Stepwise edits to an antibody Fv against a Tolypothrix bouteillei toxin

The target was a toxin from Tolypothrix bouteillei VB521301; the sequence shown may be one domain of it.

Target sequence: MSSNESETNNVEPPEVKLTAPNLSDSEKTEESTIDIDLSEKWLVVAKNRRVYREWEALTNRYPQNCYRCYQDLCTSPTTRKQGCVFPLKGKAYKGVWEYEVASGDRVYYIPNTEKLKVIIYYAGKHISPAPKP

Starting antibody, heavy chain (HC) and light chain (LC): VH: EVQLQESGPSLVKPSQTLSLTCSVTGDSSTKYDDSWIRKFPGNKLEYMGYIMHQGFKYYHPSLKSRISITRDTSKNQYYLQLNSVTTEDTATYYCARDPEDYWGQGTSVTVSS VL: DIVLTQSPATLSVTPGDSVSLSCRASQSIRNYLHWYQQKSHESPRLLIKYASQSVSGIPSRFSGSGSGTDFTLSINSVETEDFGMYFCQQDFDDDPTFGGGTKLEIK

Structure prediction before any mutation:
């Protein structure tokens, strides 16, 4: 993975790879600084630039919660957490999961177990009905 | 405080490559996406493409085969290359930086024999 | 591609008139619609972001409304410096597009 803006002639895919949200020293905890290399890691991407910008805005509002969300999506995106992480019901939402980042904010994503990949397609204020993929 | 300035040729012959530079001043540590937009005669705007701060690129589908956008952060510059130009590429070219809505003043490029 | 259709193409007004400019999207773009002004020999300037959000430094006579597919830019009491081109722009998908523009000109 490129760590800088060294340019190539190739056009990048529209999906935007995510990295762990940055935390200030005052926001860090022992849990938030633990490296997750010891487990099988899922690739977490935003669907496109718009969703990436939505995610970045959410990380600015809730840096610790979004750091935890990112870690959970990287390690266990299909593990239910009561009231916080669960799959949606209904035909329009097949394969869709909700992550509650804050009381008024949600992340909606589609995990792919065969590819170990999570696509976030919405990050932001909780809306009803839930955003379609 | 942040300023963008386009530079490059004002006249390019058909089939040549158009190369433009956007120079950015007013140092910034914030995350920016850098883009090129052009305005055709007749006041039509086209979003040509962008490079995101983490390095991902997007190009307008009609330009994808002949456009390249690159960046040199050590010089605080980014670049447009448009290969195989025709008279239909005659336009005013703007560089722009999001999300703060910074624009260069524009540079007029004519493609003519 | 998401097509933005602006109307009217030209709007002739006298300073002091209040006007509304229309932008219609070919599919829902939620609130990812932005309005720009471009005066002669100047760069575009952002007036309204996300359909209705104000932008620092922009006169309050400019306001935006709408969501989904139908959007309006309103200019309350047009001033002489307001004449020029107005463009809507969407960044809902990865292919940002501009509308065709509305020319606001003096009657």
């Amino acid at each position: 993975m490129s760590s800088n803006e060294s340019e190539t002639n190739n056009v990048e895919p529209p999906e935007v790879k995510l990295t762990a949200p940055n935390l200030s020293d005052s926001e860090k905890t022992e849990e938030s600084t633990i490296d997750i290399d010891l487990s099988e890691k899922w690739l977490v991407v935003a669907k496109n630039r718009r969703v990436y910008r939505e995610w970045e805005a959410l990380t600015n509002r809730y840096p610790q919660n979004c750091y935890r969300c990112y870690q959970d999506l990287c390690t266990s995106p299909t593990t239910r957490k009561q009231g916080c992480v669960f799959p949606l019901k209904g035909k329009a939402y097949k394969g869709v999961w909700e992550y509650e980042v804050a009381s008024g904010d949600r992340v909606y994503y589609i995990p792919n177990t065969e590819k170990l990949k999570v696509i976030i397609y919405y990050a932001g204020k909780h809306i009803s009905p839930a955003p379609k993929p | 405080e942040v300023q963008l300035q386009e530079s490059g040729p004002s006249l390019v012959k058909p089939s040549q490559t158009l190369s433009l530079t956007c120079s950015v001043t007013g140092d910034s540590s914030t995350k920016y996406d850098d883009s090129w937009i052009r305005k055709f005669p007749g006041n039509k705007l086209e979003y040509m493409g962008y490079i995101m701060h983490q390095g991902f690129k997007y190009y307008h589908p009609s330009l994808k085969s002949r456009i390249s956008i690159t960046r040199d952060t050590s010089k605080n510059q980014y670049y447009l290359q448009l290969n195989s130009v025709t008279t239909e590429d005659t336009a005013t070219y703007y560089c722009a930086r999001d999300p703060e809505d910074y624009w260069g003043q524009g540079t007029s490029v004519t493609v003519s024999s | 591609d998401i097509v933005l259709t602006q109307s009217p193409a030209t709007l002739s007004v006298t300073p002091g008139d209040s006007v509304s400019l229309s932008c219609r999207a070919s599919q829902s773009i939620r609130n990812y619609l932005h309005w720009y002004q471009q005066k002669s020999h100047e760069s575009p300037r952002l007036l309204i972001k996300y359909a209705s959000q104000s932008v620092s430094g922009i006169p309050s006579r400019f306001s935006g409304s709408g969501s989904g597919t139908d959007f309006t830019l309103s200019i309350n009491s047009v001033e002489t410096e307001d004449f020029g081109m107005y463009f809507c722009q969407q960044d809902f998908d990865d292919d940002p597009t501009f509308g065709g523009g509305t020319k606001l000109e003096i009657k």

All structures and outcomes described here were computed by models; none was measured at the bench. Residues are numbered sequentially along each chain. Each mutant was built from the best design so far, called the parent.

The first mutant carried the HC edit Y50W, in CDR-H2. It seemed that this edit, when placed in the parent, was favorable to predicted binding, and it was carried forward. HC Tyr50 had packed against target Arg49, and HC Trp50 did the same. Nearby, HC Gln54 gained a hydrogen bond to target Tyr52, while HC Asp98 lost its salt bridge with Arg49. The larger aromatic surface of tryptophan probably suited the long arginine side chain, enough to outweigh the lost charge pair.

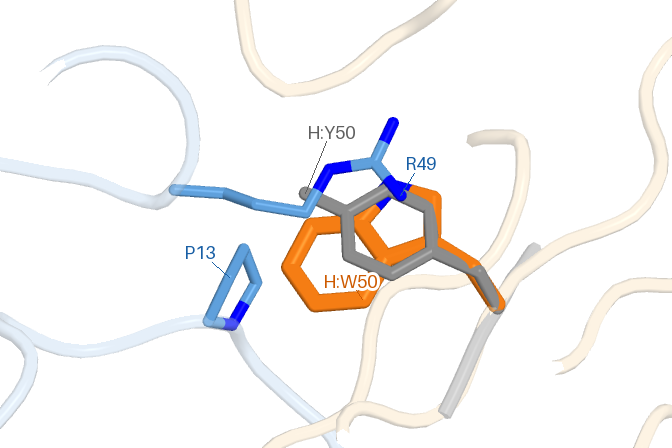
HC Y50W beside target residues Pro13 and Arg49, with the old side chain in gray, the new one in orange and the target's residues in blue. Only one of the repeated predictions is pictured each time, with dashes for its possible hydrogen bonds; the text follows the consensus of the predictions, so the two can differ.

The next mutant carried HC F56Y, also in CDR-H2. Once this edit was adopted, the binder was predicted to hold the target more tightly, and the mutant became the parent. HC Phe56 had packed on target Pro14 and Val16. HC Tyr56 kept both contacts and added a hydrogen bond from its side chain to the backbone of target Lys17, while the antibody's modelled placement shifted somewhat. The likely benefit was the hydroxyl group, which added a polar contact without giving up the aromatic ring.

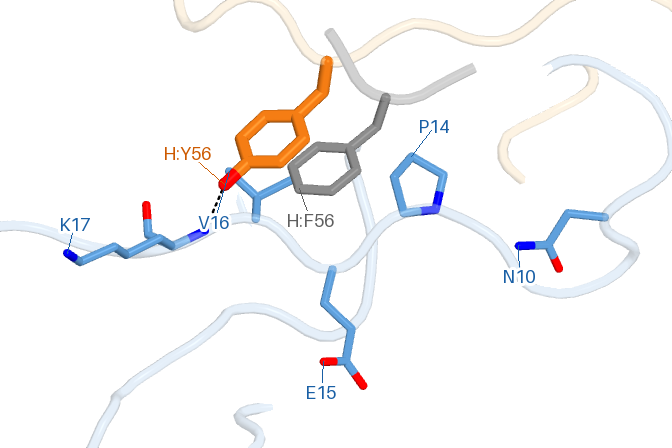
HC F56Y beside target residues Asn10, Pro14, Glu15, Val16 and Lys17.

The LC edit F92L, in CDR-L3, followed. With it introduced, the predicted affinity of the binder for the target fell by a large margin, and the parent was kept. LC Phe92 had packed on target Arg50 and bonded to it through its own backbone. LC Leu92 kept only the backbone bond. The placement shifted, and LC Arg30 lost its packing on target Tyr122, although HC Asp33 now packed on Arg49 and LC Tyr32 gained a hydrogen bond to Arg50. Leucine has no aromatic ring to lay against an arginine, which may explain much of the loss.

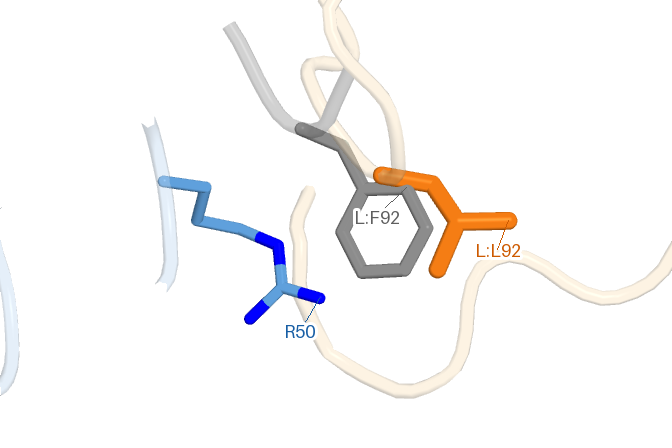
LC F92L beside target residue Arg50.

LC Y32R, in CDR-L1, was tried next. Predicted binding after this edit was worse than that of the parent, which stayed in place. LC Tyr32 had packed on target Arg50 and Glu54 and hydrogen-bonded to Glu54. LC Arg32 formed a salt bridge with Glu54 and still packed on Arg50, but brought a second positive charge close to that arginine. With the shifted placement came new contacts from HC Asp33 to Arg49, HC His53 to Tyr52 and HC Lys64 to Asn10. Repulsion between like charges is a plausible reason that these gains did not help.

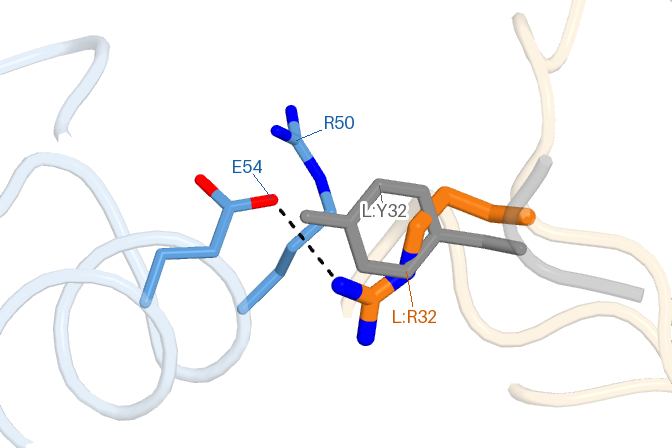
LC Y32R beside target residues Arg50 and Glu54.

The same position was then changed by LC Y32T. The binder with this edit was predicted to underperform the parent, which was retained. LC Thr32 still touched target Arg50 but lost both the packing and the hydrogen bond to Glu54. LC Arg30 also let go of Tyr122, and LC Phe92 no longer packed on Arg50; HC Asp33 gained packing on Arg49. Threonine is probably too small to cover the ground that tyrosine had spanned.

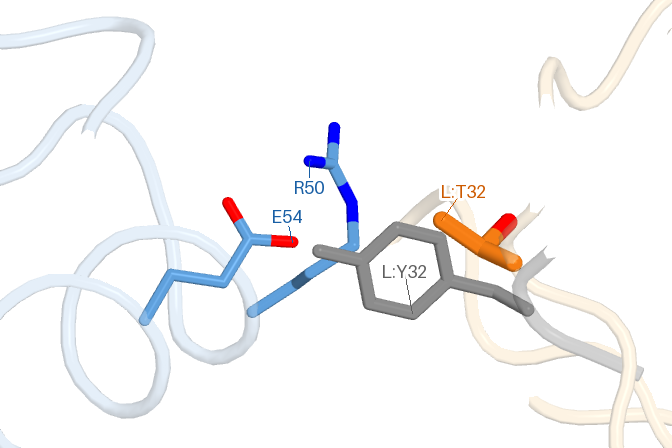
LC Y32T beside target residues Arg50 and Glu54.

LC R30D, in CDR-L1, came next. It seemed that this edit, placed in the parent, was unfavorable to predicted binding, so it was not carried forward. LC Arg30 had packed on target Tyr122 despite sitting near the like-charged Arg50. LC Asp30 held no steady contact with the target, and LC Phe92 lost its packing on Arg50. HC Asp33 packing on Arg49 and a hydrogen bond from LC Tyr32 to Arg50 were new. Reversing the charge removed the clash with Arg50 on paper, but the shorter side chain probably could not replace the lost packing.

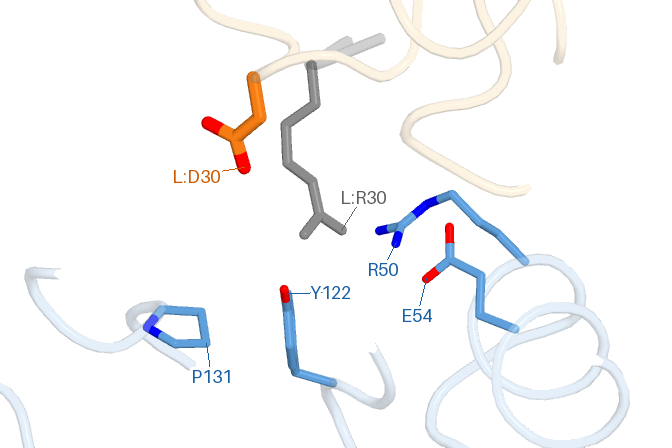
LC R30D beside target residues Arg50, Glu54, Tyr122 and Pro131.

LC D94V, in CDR-L3, was the next edit. Once it was adopted, the binder was predicted to hold the target far more loosely, and the parent was unchanged. LC Asp94 had packed on target Pro13 and hydrogen-bonded through its side chain to the backbone of Arg49. For the valine mutant, the model did not settle on an arrangement it could trust, so no contacts can be compared. Valine cannot make that side-chain hydrogen bond, which is one likely cause.

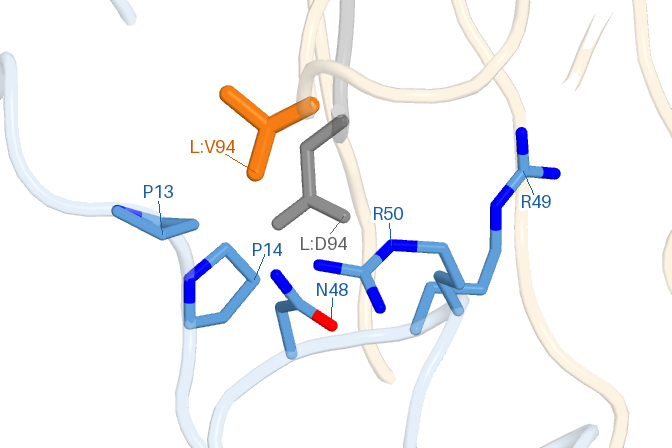
LC D94V, laid onto the earlier design's pose, beside target residues Pro13, Pro14, Asn48, Arg49 and Arg50.

Attention returned to CDR-H2 with HC Y56M. With this edit introduced, the predicted affinity fell sharply, and HC Tyr56 stayed in the parent. HC Met56 still packed on target Pro14 and Val16 but lost the hydrogen bond to the backbone of Lys17. The bond to target Tyr52 passed from HC Gln54 to HC His53. Methionine is greasy and flexible but offers neither a hydroxyl nor a ring, and the size of the drop suggests that packing alone was not enough here.

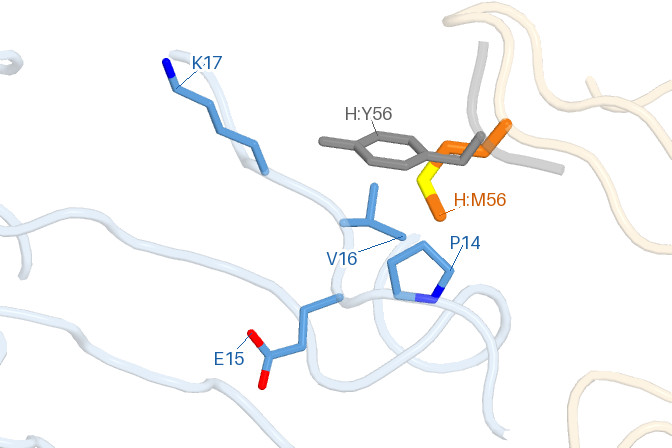
HC Y56M beside target residues Pro14, Glu15, Val16 and Lys17.

HC W50Q revisited the other CDR-H2 position. Predicted binding after this edit was far worse than that of the parent, which kept HC Trp50. That tryptophan had packed on target Arg49; with glutamine, no reliable arrangement emerged from the model. Glutamine is smaller and not aromatic, so it probably offered too little surface to the arginine.

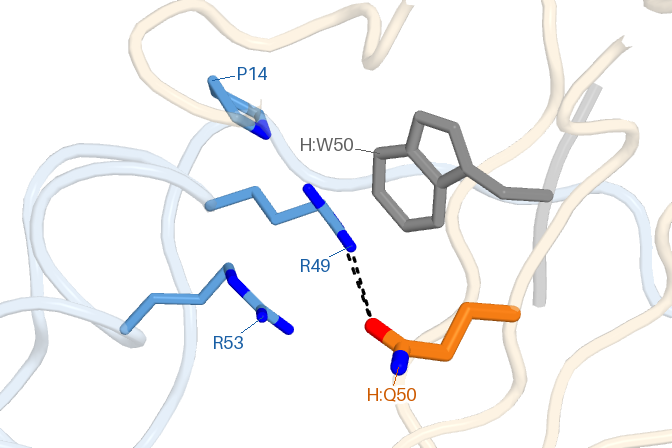
HC W50Q beside target residues Pro14, Arg49 and Arg53.

LC D94F replaced the CDR-L3 aspartate with a large aromatic. The binder with this edit was predicted to underperform the parent by a wide margin, and the parent stood. Again the modelled complex was too uncertain to read contacts from. Like valine, phenylalanine lacks a polar group to hydrogen-bond with the backbone of target Arg49, and its added bulk evidently did not compensate.

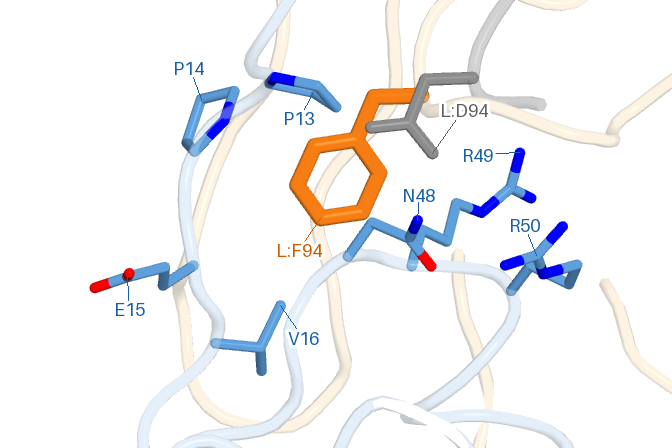
LC D94F beside target residues Pro13, Pro14, Glu15, Val16, Asn48, Arg49 and Arg50.

HC Y59F, toward the end of CDR-H2, removed a single hydroxyl. It seemed that this edit, placed in the parent, was inconsequential for predicted binding, and it was not carried forward. HC Tyr59 had made no steady contact with the target. HC Phe59 packed on target Asn9 as the placement shifted, yet the outcome barely moved. The hydroxyl probably had no important role at the interface.

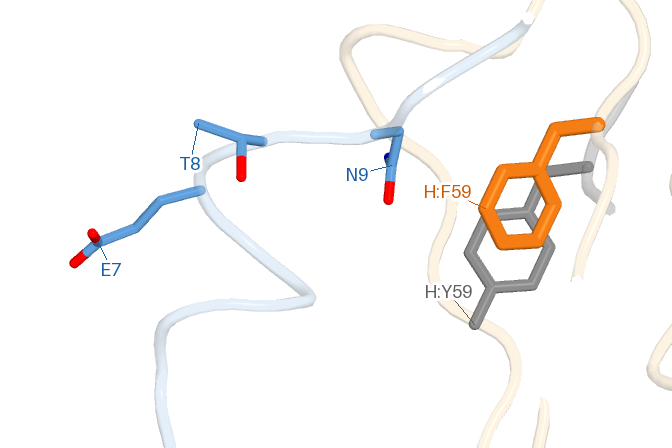
HC Y59F beside target residues Glu7, Thr8 and Asn9.

LC F92E put an acid in place of the CDR-L3 aromatic. Once it was adopted, the binder was predicted to hold the target more loosely, and LC Phe92 was kept. LC Glu92 retained the backbone hydrogen bond to target Arg50 but not the packing, and no salt bridge appeared. LC Arg30 lost Tyr122, while HC Asp33, HC His53 and HC Asp98 gained contacts with Arg49, Tyr52 and Arg49 respectively. As with leucine, the missing aromatic ring is the likeliest reason.

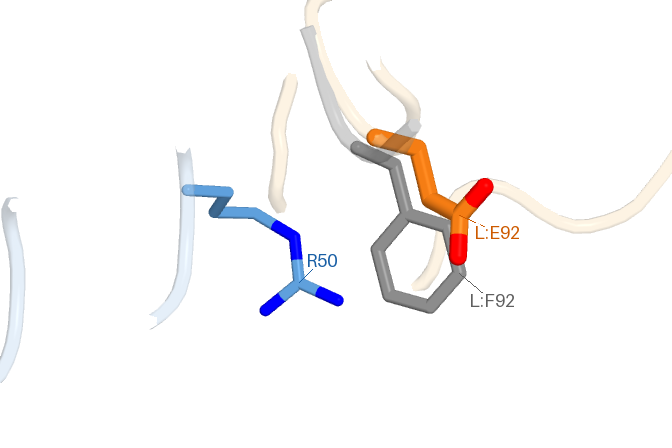
LC F92E beside target residue Arg50.

LC R30W then tested a bulky aromatic in CDR-L1. With it introduced, the predicted affinity fell by a large margin, and the parent kept LC Arg30. The arginine had packed on target Tyr122 near Arg50; the tryptophan mutant gave no dependable arrangement. Tryptophan could in principle stack on a tyrosine, but it is rigid and uncharged, and probably fitted this spot poorly.

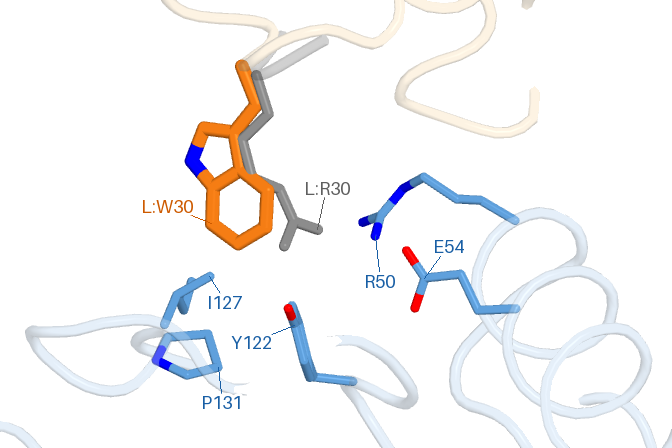
LC R30W, laid onto the earlier design's pose, beside target residues Arg50, Glu54, Tyr122, Ile127 and Pro131.

LC P96V, in CDR-L3, followed. Predicted binding after this edit was better than that of the parent, so LC Val96 was carried forward. Both LC Pro96 and LC Val96 made only marginal contact with target Arg49, and no other contact changed. The contacts therefore do not explain the gain; a subtle effect on the loop's shape is possible but unproven.

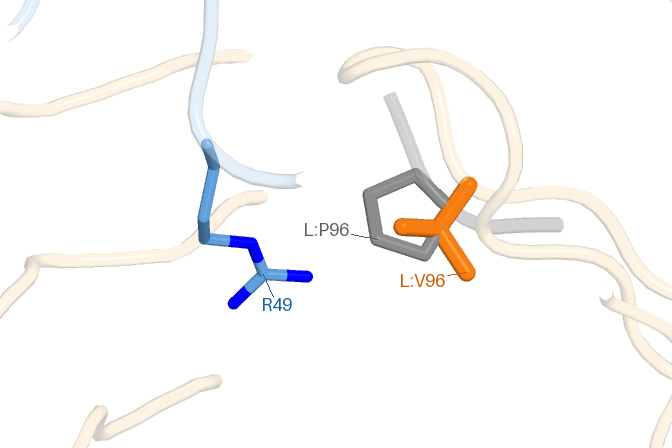
LC P96V beside target residue Arg49.

LC R30D was tried again, now alongside LC Val96. The binder with this edit was once more predicted to underperform the parent, which was kept. In this parent, LC Arg30 formed a salt bridge with target Glu54 as well as packing on Tyr122. LC Asp30 held neither contact. An acid cannot pair with the acidic Glu54, which probably adds to the cost of the lost packing.

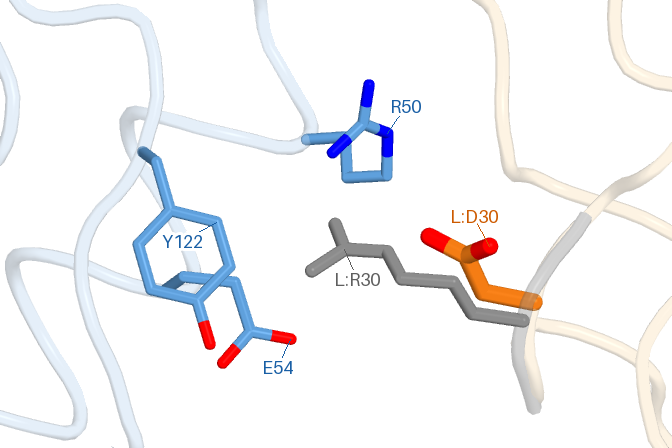
LC R30D beside target residues Arg50, Glu54 and Tyr122.

LC D94Y offered a ring with a hydroxyl at the CDR-L3 aspartate position. It seemed that this edit, placed in the parent, was strongly unfavorable to predicted binding, and it was dropped. LC Tyr94 still packed on target Pro13 but lost the hydrogen bond to the backbone of Arg49. The placement shifted, and HC Tyr58 and LC Arg30 lost their packing on Pro13 and Tyr122. A polar group alone was apparently no substitute for the compact, charged aspartate.

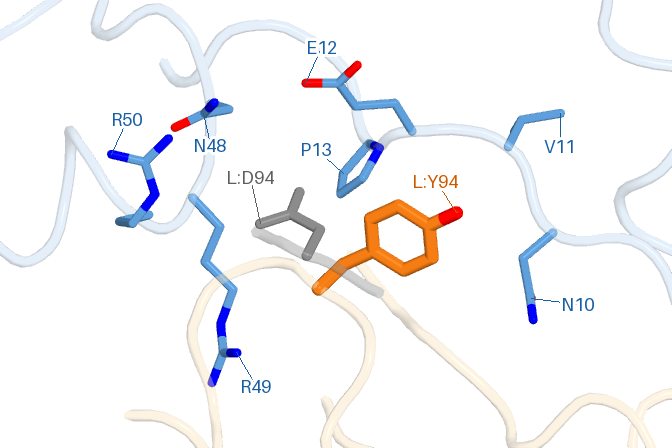
LC D94Y beside target residues Asn10, Val11, Glu12, Pro13, Asn48, Arg49 and Arg50.

HC K57L, in CDR-H2, swapped a charged side chain for a greasy one. Once it was adopted, the binder was predicted to hold the target about as before, and the parent was left as it was. Both HC Lys57 and HC Leu57 only grazed target Pro14, which fits a position with little influence on binding.

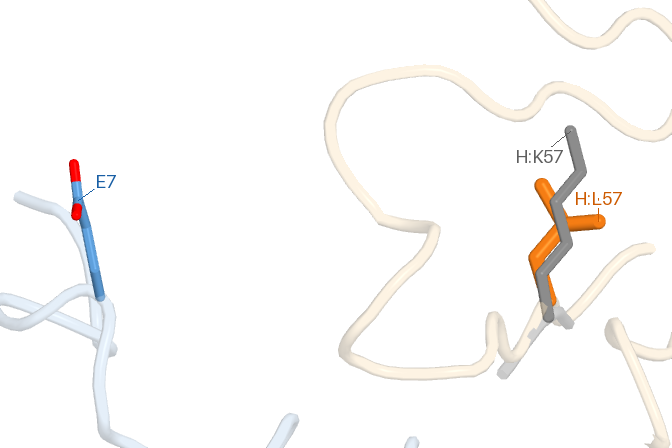
HC K57L beside target residue Glu7.

The best design overall combined HC Y50W, HC F56Y and LC P96V, and was predicted to bind far better than the starting antibody.

Best design, heavy and light chains: VH: EVQLQESGPSLVKPSQTLSLTCSVTGDSSTKYDDSWIRKFPGNKLEYMGWIMHQGYKYYHPSLKSRISITRDTSKNQYYLQLNSVTTEDTATYYCARDPEDYWGQGTSVTVSS VL: DIVLTQSPATLSVTPGDSVSLSCRASQSIRNYLHWYQQKSHESPRLLIKYASQSVSGIPSRFSGSGSGTDFTLSINSVETEDFGMYFCQQDFDDDVTFGGGTKLEIK

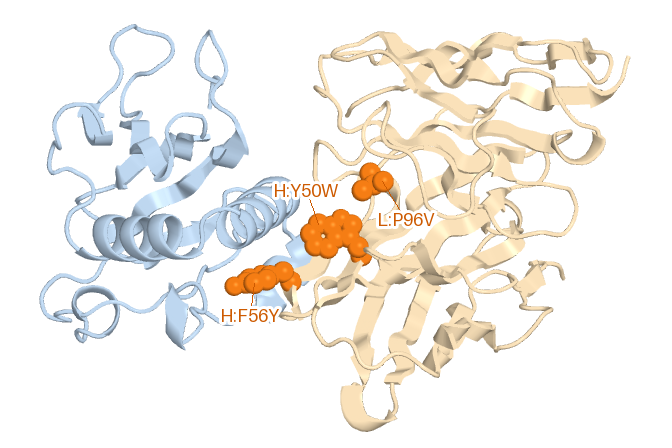
The whole complex, with the target in pale blue, the binder in pale orange and the side chains that differ from the start as orange spheres.

The predictions favor a binder that matches this target's arginine-rich surface with aromatic rings and well-placed acids. At HC position 50, a large aromatic is favored against target Arg49, with tryptophan ahead of tyrosine and glutamine strongly disfavored. HC position 56 favors tyrosine, which combines packing on Pro14 and Val16 with a hydrogen bond to the backbone of Lys17; phenylalanine ranked lower, and methionine fell far behind tyrosine.

On the light chain, position 92 favors phenylalanine against Arg50, since neither leucine nor glutamate held that packing. Position 32 favors tyrosine, which serves Arg50 and Glu54 together; arginine adds like charge and threonine is too small. Position 30 favors arginine, near Glu54 and Tyr122, over aspartate or tryptophan. Position 94 favors aspartate most clearly, as valine, phenylalanine and tyrosine all brought large predicted losses. Valine is preferred over proline at position 96, for reasons the contacts do not show.

HC Lys31, Asp33 and Asp98 and LC Asp91 also form salt bridges in the best design, with Glu56 for the lysine and with Arg49 or Arg53 for the acids. None of these was varied, so their importance is only inferred. HC positions 57 and 59 tolerated the single change tried at each. The main things to avoid are extra positive charge beside Arg50, loss of the aromatic rings that cover the arginines, and bulky or greasy replacements for LC Asp94.